# Side-chain substitutions in a minibinder against a ChsH2 zinc ribbon protein

The target is a ChsH2 rubredoxin-like zinc ribbon domain-containing protein from Metallosphaera.

Target sequence: MESFREGKVPYLHCLNCKRNFFYPRDRCPNCHSSSLEVRVSSGKGKVFSVTEFQGKVYAIIEMEEGFRLYANVLDKVEIGEEVIAVKGDGRPNFKRVSKP

Starting binder sequence: GLERKARRLRRRFRVALREAKRLLRRYKRVTKDKKDWQDLKDQRGAMNLNFNKLFRKAMKAKGDPKKMRRYVERMEGELEYLEELIEELKDKLN

A model of the two together, with the target as the first chain:
């Protein structure tokens, strides 16, 4: 929660099955191991699904590390576009990566 | 196949949507962080809007399995994150 104010995207890595998850858990949802490690994402992702609701953009973001999360995007985006994590107010926020 | 899966996802989504509404109502009454409650309520609204749009698109795409599969996959995603929203609300109410 507080990491999002710093623009960081923490996630859990299962040391047993090597899968990554965003949402906090005591056990891996895949293999049920309790051997989990907190890591910090690069912040880079792609839009997997997107909708606009009451003037805000909501999206499922597929992160570079292979996990997905639900977040607001500060820009209008389309499925497949690249986004980068930015400072939020307790929840993940993303913006569109500018193209050259 | 894909039509049966889409209808099963819709049924599950409707159940989860009602559970999220119930938990949001309880959270509103006890939380000191009304902005957090409003953010979660809006997330539920956005999920509902997008899921219903995806369902309609999936039904229109019945003659194109690749296209229908993409819509159904996105529907499944919305349900997964609605279920995560429910778990978050349960933790906040614990």
């Amino acid at each position: 929660m507080e990491s999002f104010r710093e623009g960081k995207v923490p996630y859990l890595h299962c040391l047993n099955c090597k899968r990554n998850f965003f949402y906090p858990r005591d056990r891996c949802p895949n293999c049920h191991s309790s051997s989990l490690e907190v890591r910090v994402s690069s912040g880079k992702g792609k839009v997997f699904s997107v909708t606009e609701f009451q003037g805000k953009v909501y999206a499922i973001i597929e992160m570079e590390e292979g996990f997905r999360l639900y977040a607001n995007v500060l820009d209008k985006v389309e499925i497949g576009e690249e986004v980068i994590a930015v400072k939020g107010d307790g929840r993940p926020n993303f913006k569109r990566v500018s193209k050259p | 196949g894909l039509e049966r899966k889409a209808r099963r996802l819709r049924r599950r989504f409707r159940v989860a949507l009602r559970e999220a509404k119930r938990l949001l109502r309880r959270y509103k009454r006890v939380t000191k962080d009304k902005k957090d409650w409003q953010d979660l309520k809006d997330q539920r609204g956005a999920m509902n809007l997008n899921f219903n749009k995806l369902f309609r698109k999936a039904m229109k795409a019945k003659g194109d399995p690749k296209k229908m599969r993409r819509y159904v996959e996105r529907m499944e995603g919305e349900l997964e994150y609605l279920e995560e929203l429910i778990e978050e609300l349960k933790d906040k109410l614990n």

All structures and effects described here come from computation, not from experiment.

## Round 1: M47I

Relative to the starting design, which is the first template, M47I is predicted to weaken the association. Met47, in the binder's second helix, packs against target Tyr70. The variant cannot be placed on the target with confidence, so its contacts are unknown, but a shorter, β-branched side chain may fit this ring less readily than flexible methionine.

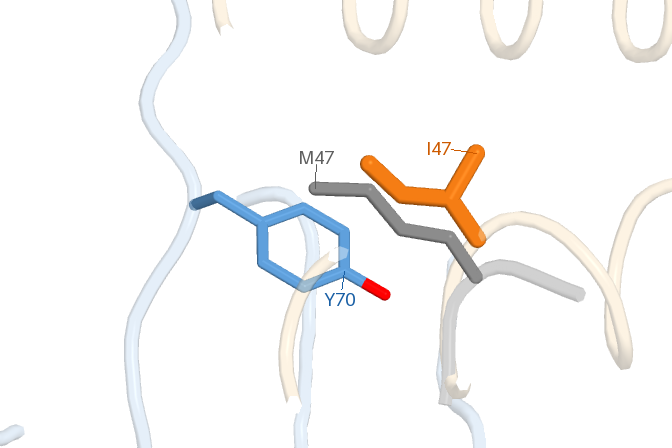
M47I beside target Tyr70, with the old side chain in gray, the new one in orange and the target in blue. In every panel, a dashed line is a polar contact in that particular model; the discussion ignores those that don't recur across predictions.

## Round 2: Q43N

Predicted engagement of the target by the Q43N variant wanes sharply. Gln43, also in helix 2, lies against target Tyr58 and Tyr70. Asparagine keeps the amide but is one methylene shorter. No reliable complex emerges, so it can only be inferred that reach matters here.

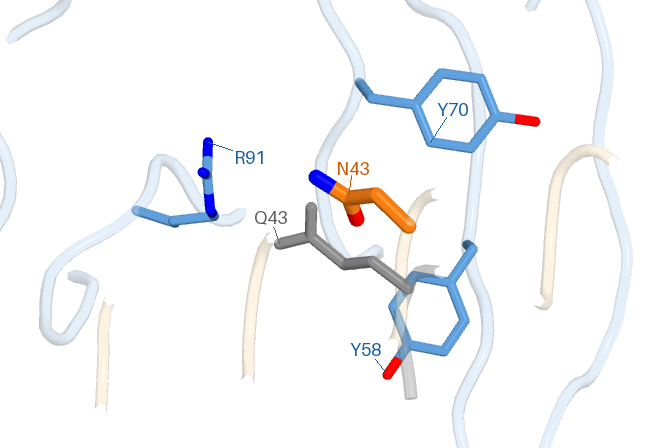
Q43N with target Tyr58, Tyr70 and Arg91.

## Round 3: R74K

Carrying R74K, the binder is expected to bind worse than the template. Arg74 in helix 3 packs against target Ile79, whereas the placement of the lysine variant is uncertain. Both residues are cationic, so positive charge alone does not appear to be what this position supplies.

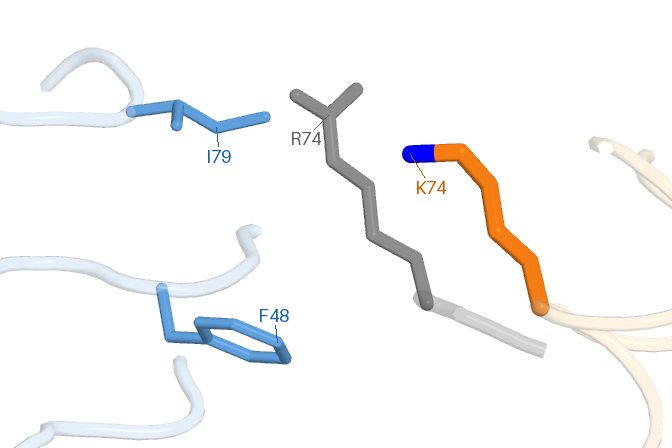
R74K near target Phe48 and Ile79.

## Round 4: D42H

The computed effect of D42H on binding, judged against the template, is a reduction. Asp42 in helix 2 packs on target Phe53. Histidine keeps that contact, adds Tyr58 and forms a hydrogen bond with target Gln54, while binder Leu49 gains target Thr51. However, binder Asn50 loses its hydrogen bond to target Ser49. A local gain may thus come at a cost farther along the helix.

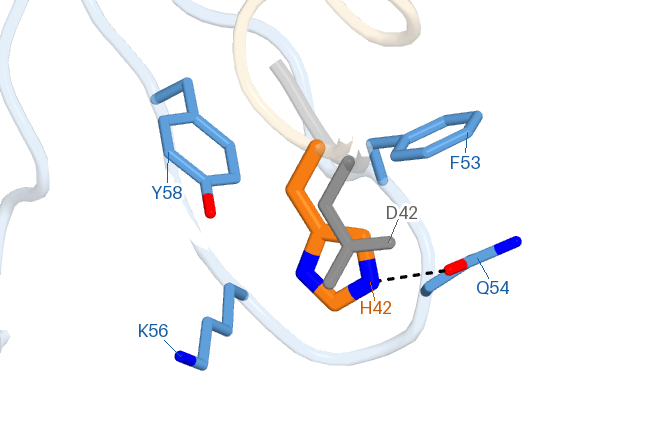
D42H among target Phe53, Gln54, Lys56 and Tyr58.

## Round 5: E78A and E84D

Together, E78A and E84D weaken the modelled association. Both lie in helix 3. Alanine cannot make the hydrogen bond that Glu78 forms with target Ser49, although Asp84 preserves the packing on target Tyr23 and the salt bridge to Arg25. Binder Leu49 gains target Thr51, but Gln43 leaves target Tyr58 and Asn50 releases Ser49. Losing both bonds to that serine is a plausible cause, though neither substitution is tested alone.

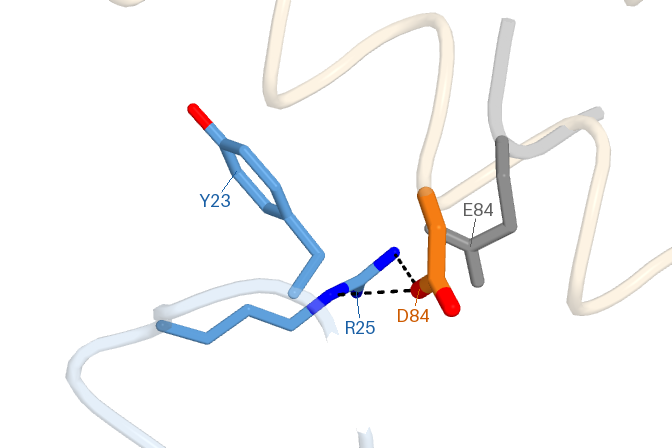
E84D with target Tyr23 and Arg25.

## Round 6: Q43R and R74M

Engagement by the variant with Q43R and R74M is predicted to intensify. Arg43 retains the packing on target Tyr58 and Tyr70, despite bringing a positive charge close to target Arg91. Met74 rests on target Phe48, where Arg74 rested on Ile79. Arginine's long chain and flat guanidinium group suit aromatic rings, as does nonpolar methionine, so either could account for the gain. Both enter the template.

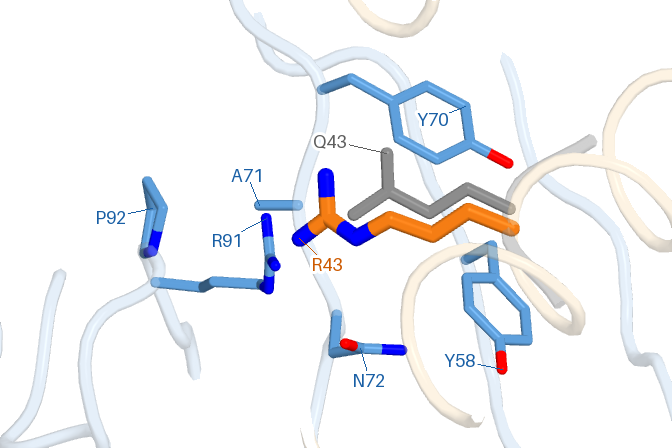
Q43R with target Tyr58, Tyr70, Asn72, Arg91 and their neighbors.

## Round 7: A46W

With A46W, the binder is predicted to bind far worse than the template. Ala46 in helix 2 packs against target Phe53 and Tyr58, and the tryptophan variant yields no trustworthy complex. Where a methyl group already touches the target, an indole probably has too little room.

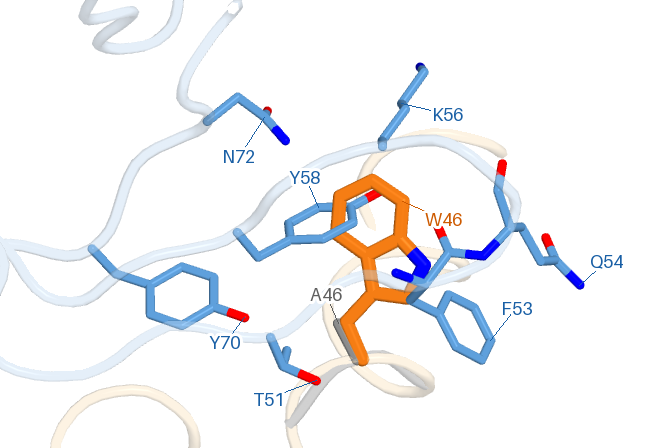
A46W, laid onto the template's pose, among target residues including Thr51, Phe53, Tyr58 and Tyr70.

## Round 8: L49F

The predicted effect of L49F is an improvement. In the template, Leu49 of helix 2 only grazes target Thr51, Glu52 and Phe53. Phenylalanine packs against Phe53, although binder Asp42 loses its contact with that ring. The larger, flat side chain presumably covers the aromatic surface better than leucine does. L49F is carried forward.

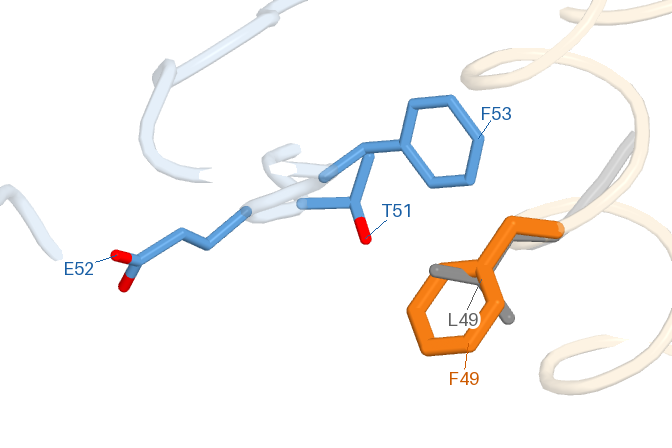
L49F beside target Thr51, Glu52 and Phe53.

## Round 9: R43M, F49L and M74I

Relative to the template, R43M, F49L and M74I weaken the predicted association. In the current model, Arg43 also forms a hydrogen bond with target Asn72. Met43 loses this bond and the Tyr58 contact, keeping only Tyr70. Leu49 meets target Thr51 instead of Phe53. Met74 now spans target Phe48, Ser49 and Ile79, of which Ile74 reaches only Phe48. Each change gives something up, and removing the like charge near target Arg91 evidently does not compensate.

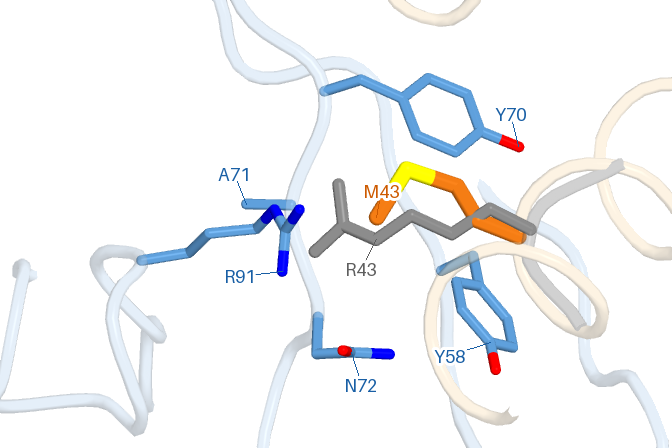
R43M with target Tyr58, Tyr70, Ala71, Asn72 and Arg91.

## Round 10: A46G, M47S and Y81F

Modelled engagement falls steeply in the variant combining A46G, M47S and Y81F. In the template, Ala46 and Met47 cover target Phe53, Tyr58 and Tyr70. Tyr81 in helix 3 packs on target Tyr23, Ile60, Arg68, Leu69 and Tyr70, and forms a hydrogen bond with the Arg68 backbone. The variant has no dependable placement. It sheds nonpolar surface, loses the tyrosine hydroxyl and gains a helix-weakening glycine, and these effects cannot be separated.

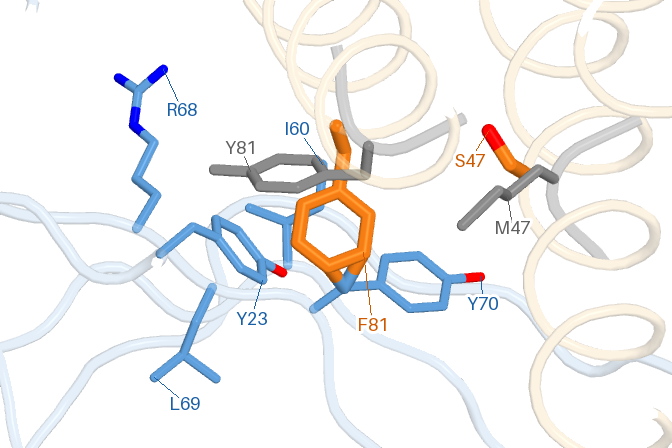
Y81F and M47S with target Tyr23, Ile60, Arg68, Leu69 and Tyr70.

## Round 11: M47I

Carrying M47I on the updated template, the binder is expected to bind much worse. This time the contacts can be examined. Ile47 still touches target Tyr70, but binder Arg43 loses target Tyr58 and Asn72, and Asn50 loses its bond to target Ser49. Binder Asp39 also approaches the like charge of target Asp89. The branched side chain seems to disturb the seating of helix 2, even though its own contact survives.

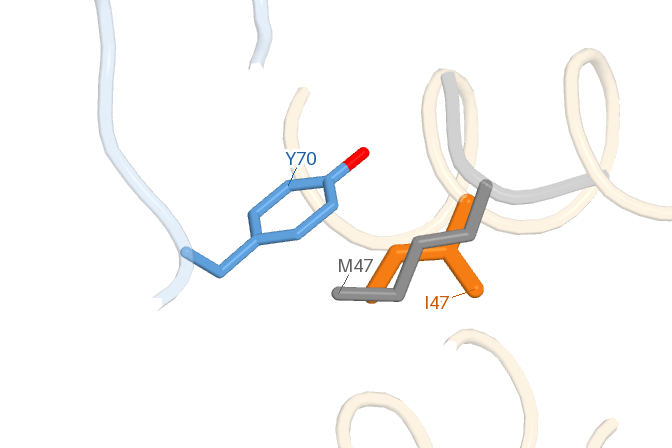
M47I against target Tyr70.

## Round 12: D36E, G45I and E84W

The computed effect of D36E, G45I and E84W is a large reduction in binding. In helix 2, Glu36 fails to keep the salt bridge from Asp36 to target Arg91, while Ile45 packs on target Phe53, which glycine scarcely reaches. Trp84 lies on target Tyr23 and Pro24 but forfeits the salt bridge to Arg25.

Elsewhere, binder Tyr81 gains a hydrogen bond to the target Leu69 backbone, Arg43 releases target Asn72, and Glu73 loses both target Phe48 and a salt bridge to Arg68. The added packing apparently cannot repay the lost polar interactions.

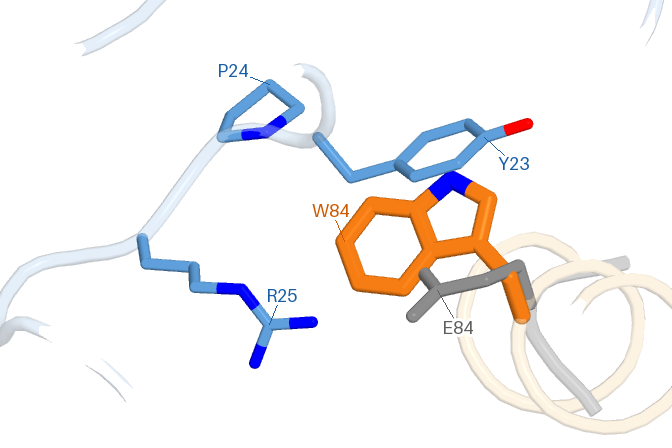
E84W with target Tyr23, Pro24 and Arg25.

## Round 13: K53R, G77A and Y81M

Relative to the template, K53R, G77A and Y81M strengthen the predicted association. Binder Lys53 in helix 2 only brushes target Thr51, whereas Arg53 forms a hydrogen bond with the target Val50 backbone. Gly77 in helix 3 makes glancing contact with target Ile60, whereas Ala77 packs on Phe48 and should also favor the helix. Met81 keeps target Ile60, Arg68, Leu69 and Tyr70, but gives up Tyr23 and the backbone hydrogen bond.

Binder Glu80 takes over the salt bridge to target Arg68 from Glu73, which also leaves Phe48. The credit belongs to the three substitutions as a set, and all enter the template.

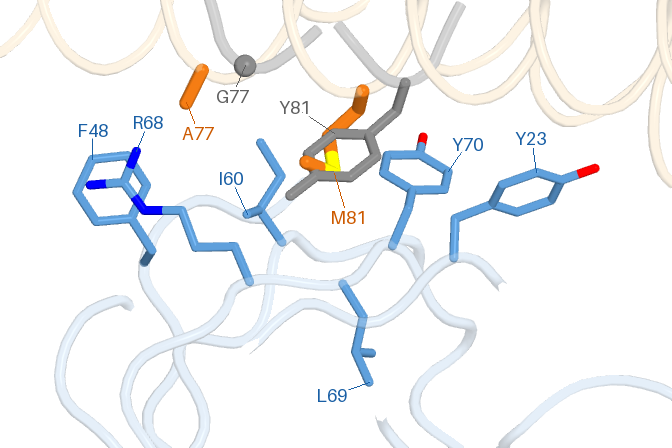
Y81M and G77A with target Tyr23, Phe48, Ile60, Arg68, Leu69 and Tyr70.

## Round 14: E73D

Predicted engagement by the E73D variant persists essentially unchanged. Glu73 in helix 3 now only skims target Phe48, and aspartate does the same. With Glu80 serving target Arg68, shortening this acid appears to cost little.

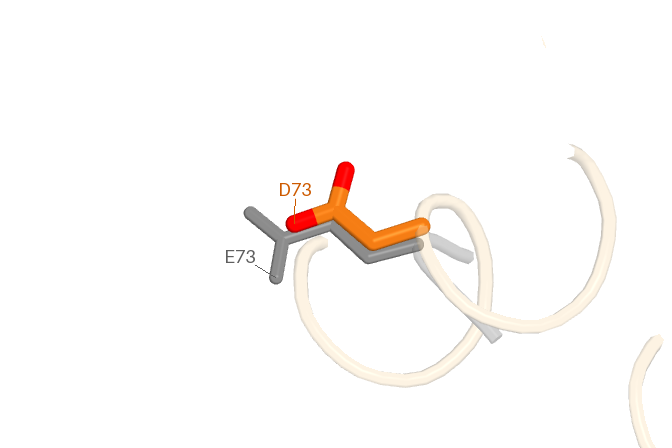
E73D, with no target residue close enough to be drawn.

## Round 15: K67R

With K67R, the binder is modelled to bind much like the template. Neither lysine nor arginine makes a lasting target contact from this position in helix 3, and the charge is conserved. The template keeps lysine.

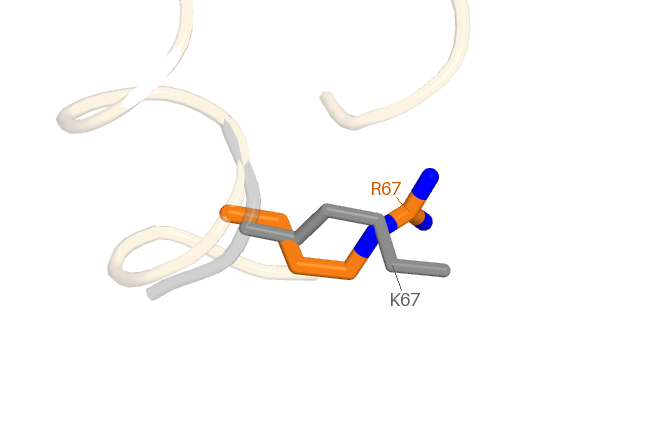
K67R, with no target residue near enough to appear.

## Round 16: A46L, N50H and M74L

The predicted effect of A46L, N50H and M74L is a severe reduction in binding. Leu46 adds target Thr51 and Tyr70 to the contacts made by alanine. His50 stays on Thr51 but lacks the hydrogen bond to target Ser49, and Leu74 keeps target Phe48 and Ile79 but loses Ser49.

Binder Glu73 gains target Phe48 and Glu78 bonds to Tyr70. Arg43, however, loses Tyr58 and its hydrogen bonds to target Asn72 and the Tyr70 backbone. Added bulk may be displacing helix 2, although no single substitution can be blamed.

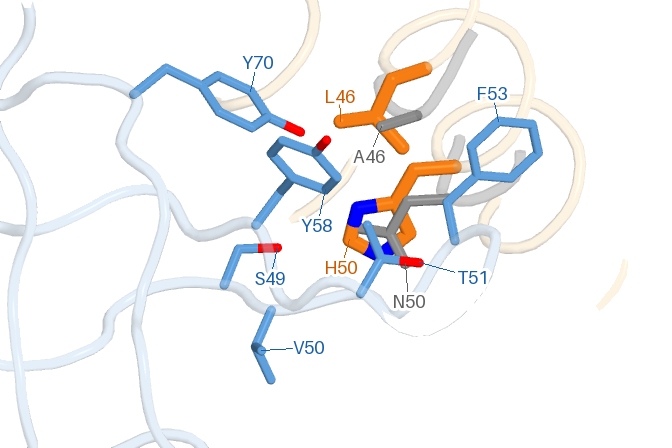
A46L and N50H with target Ser49, Val50, Thr51, Phe53, Tyr58 and Tyr70.

## Round 17: F49W and R53G

Relative to the template, F49W and R53G do not appreciably alter the computed association. Trp49 packs on target Phe53 as phenylalanine does. Binder Gly53 loses the hydrogen bond to the target Val50 backbone, and Glu73 regains target Phe48. Either that bond contributes little or the other changes offset its loss. Neither substitution is retained.

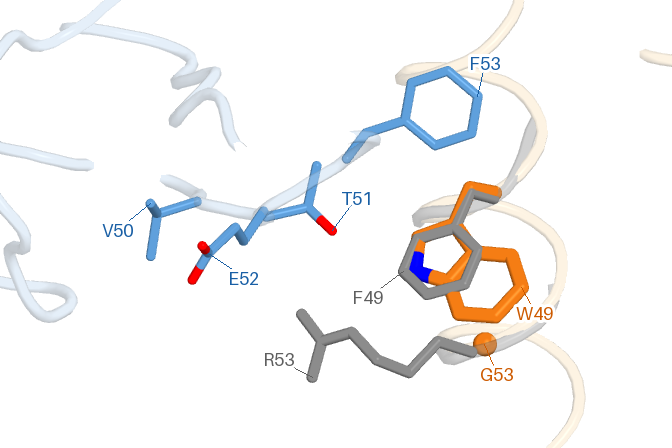
F49W and R53G beside target Val50, Thr51, Glu52 and Phe53.

## Round 18: A46V and E87A

Engagement by the variant with A46V and E87A is predicted to wane. Position 87 in helix 3 is marginal to the interface with either residue. Val46 keeps target Phe53 and Tyr58 and adds Thr51, which binder Phe49 now also touches. Binder Asn50 switches its hydrogen bond from target Ser49 to Thr51, Arg53 releases target Val50, and Met74 leaves target Ile79. This rearrangement again suggests crowding at position 46, although valine is not tested alone.

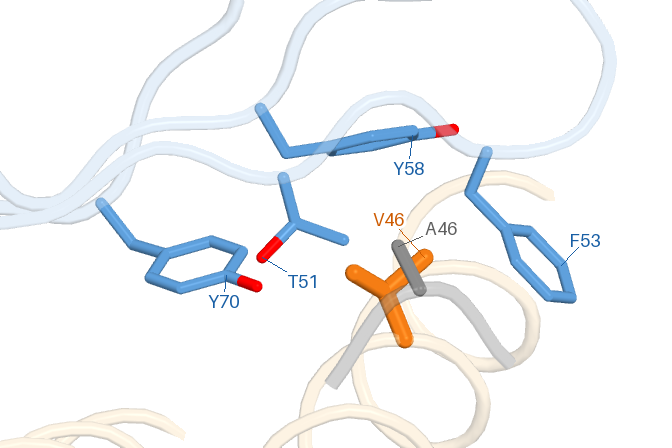
A46V among target Thr51, Phe53, Tyr58 and Tyr70.

## Round 19: V15R

Carrying V15R, the binder is expected to bind about as well as the template. Position 15 lies in helix 1 and has no persistent target contact with either side chain, which probably explains why so large a chemical change is tolerated. The template keeps valine.

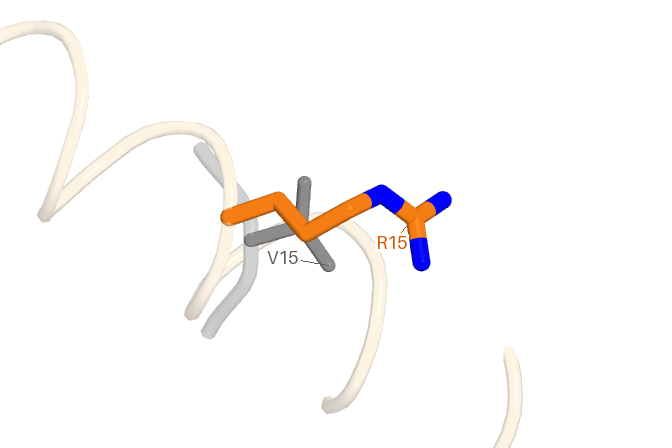
V15R, with no target residue close enough to be shown.

## The final design

The best design is the template from round 13, which carries Q43R, L49F, K53R, R74M, G77A and Y81M. Its interface is modelled with confidence, and it is predicted to bind far better than the starting design.

Final binder sequence: GLERKARRLRRRFRVALREAKRLLRRYKRVTKDKKDWQDLKDRRGAMNFNFNRLFRKAMKAKGDPKKMRRYVEMMEAELEMLEELIEELKDKLN

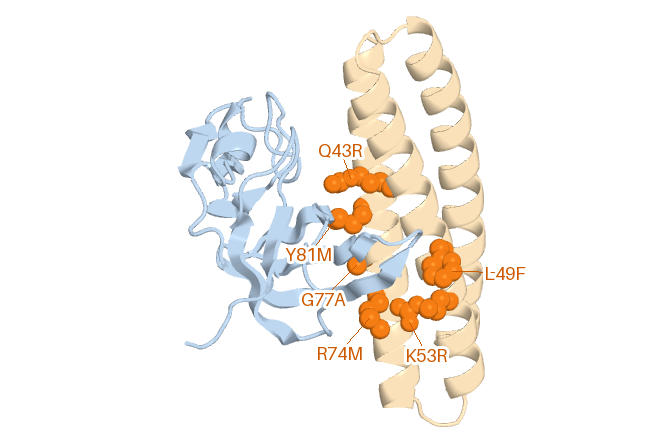
The final complex, with the target in pale blue, the binder in pale orange and the side chains that differ from the start as orange spheres.

## What this target asks of a binder

The predictions favor two helices laid against the target's aromatic-rich strands. On helix 2, position 43 favors a long side chain that both packs and donates hydrogen bonds, as arginine does with target Tyr58, Tyr70 and Asn72. Position 46 favors alanine, position 47 flexible methionine against Tyr70, and position 49 an aromatic ring against target Phe53. Binder Asn50 supplies a hydrogen bond to target Ser49 that is missing from several weaker variants.

On helix 3, the favored design has nonpolar side chains: Met74 and Ala77 on target Phe48, and Met81 against target Ile60, Arg68, Leu69 and Tyr70. These arrive in combinations, so their individual contributions remain uncertain. Acidic residues complete the interface, with binder Asp36 and Glu88 pairing with target Arg91, and Glu80 with target Arg68.

The predictions argue against bulk at position 46, isoleucine at 47, shortening at 43 and lysine at 74. They also discourage extra packing bought at the expense of existing hydrogen bonds and salt bridges. The changes tried at peripheral positions 15, 67 and 73 offer no predicted gain.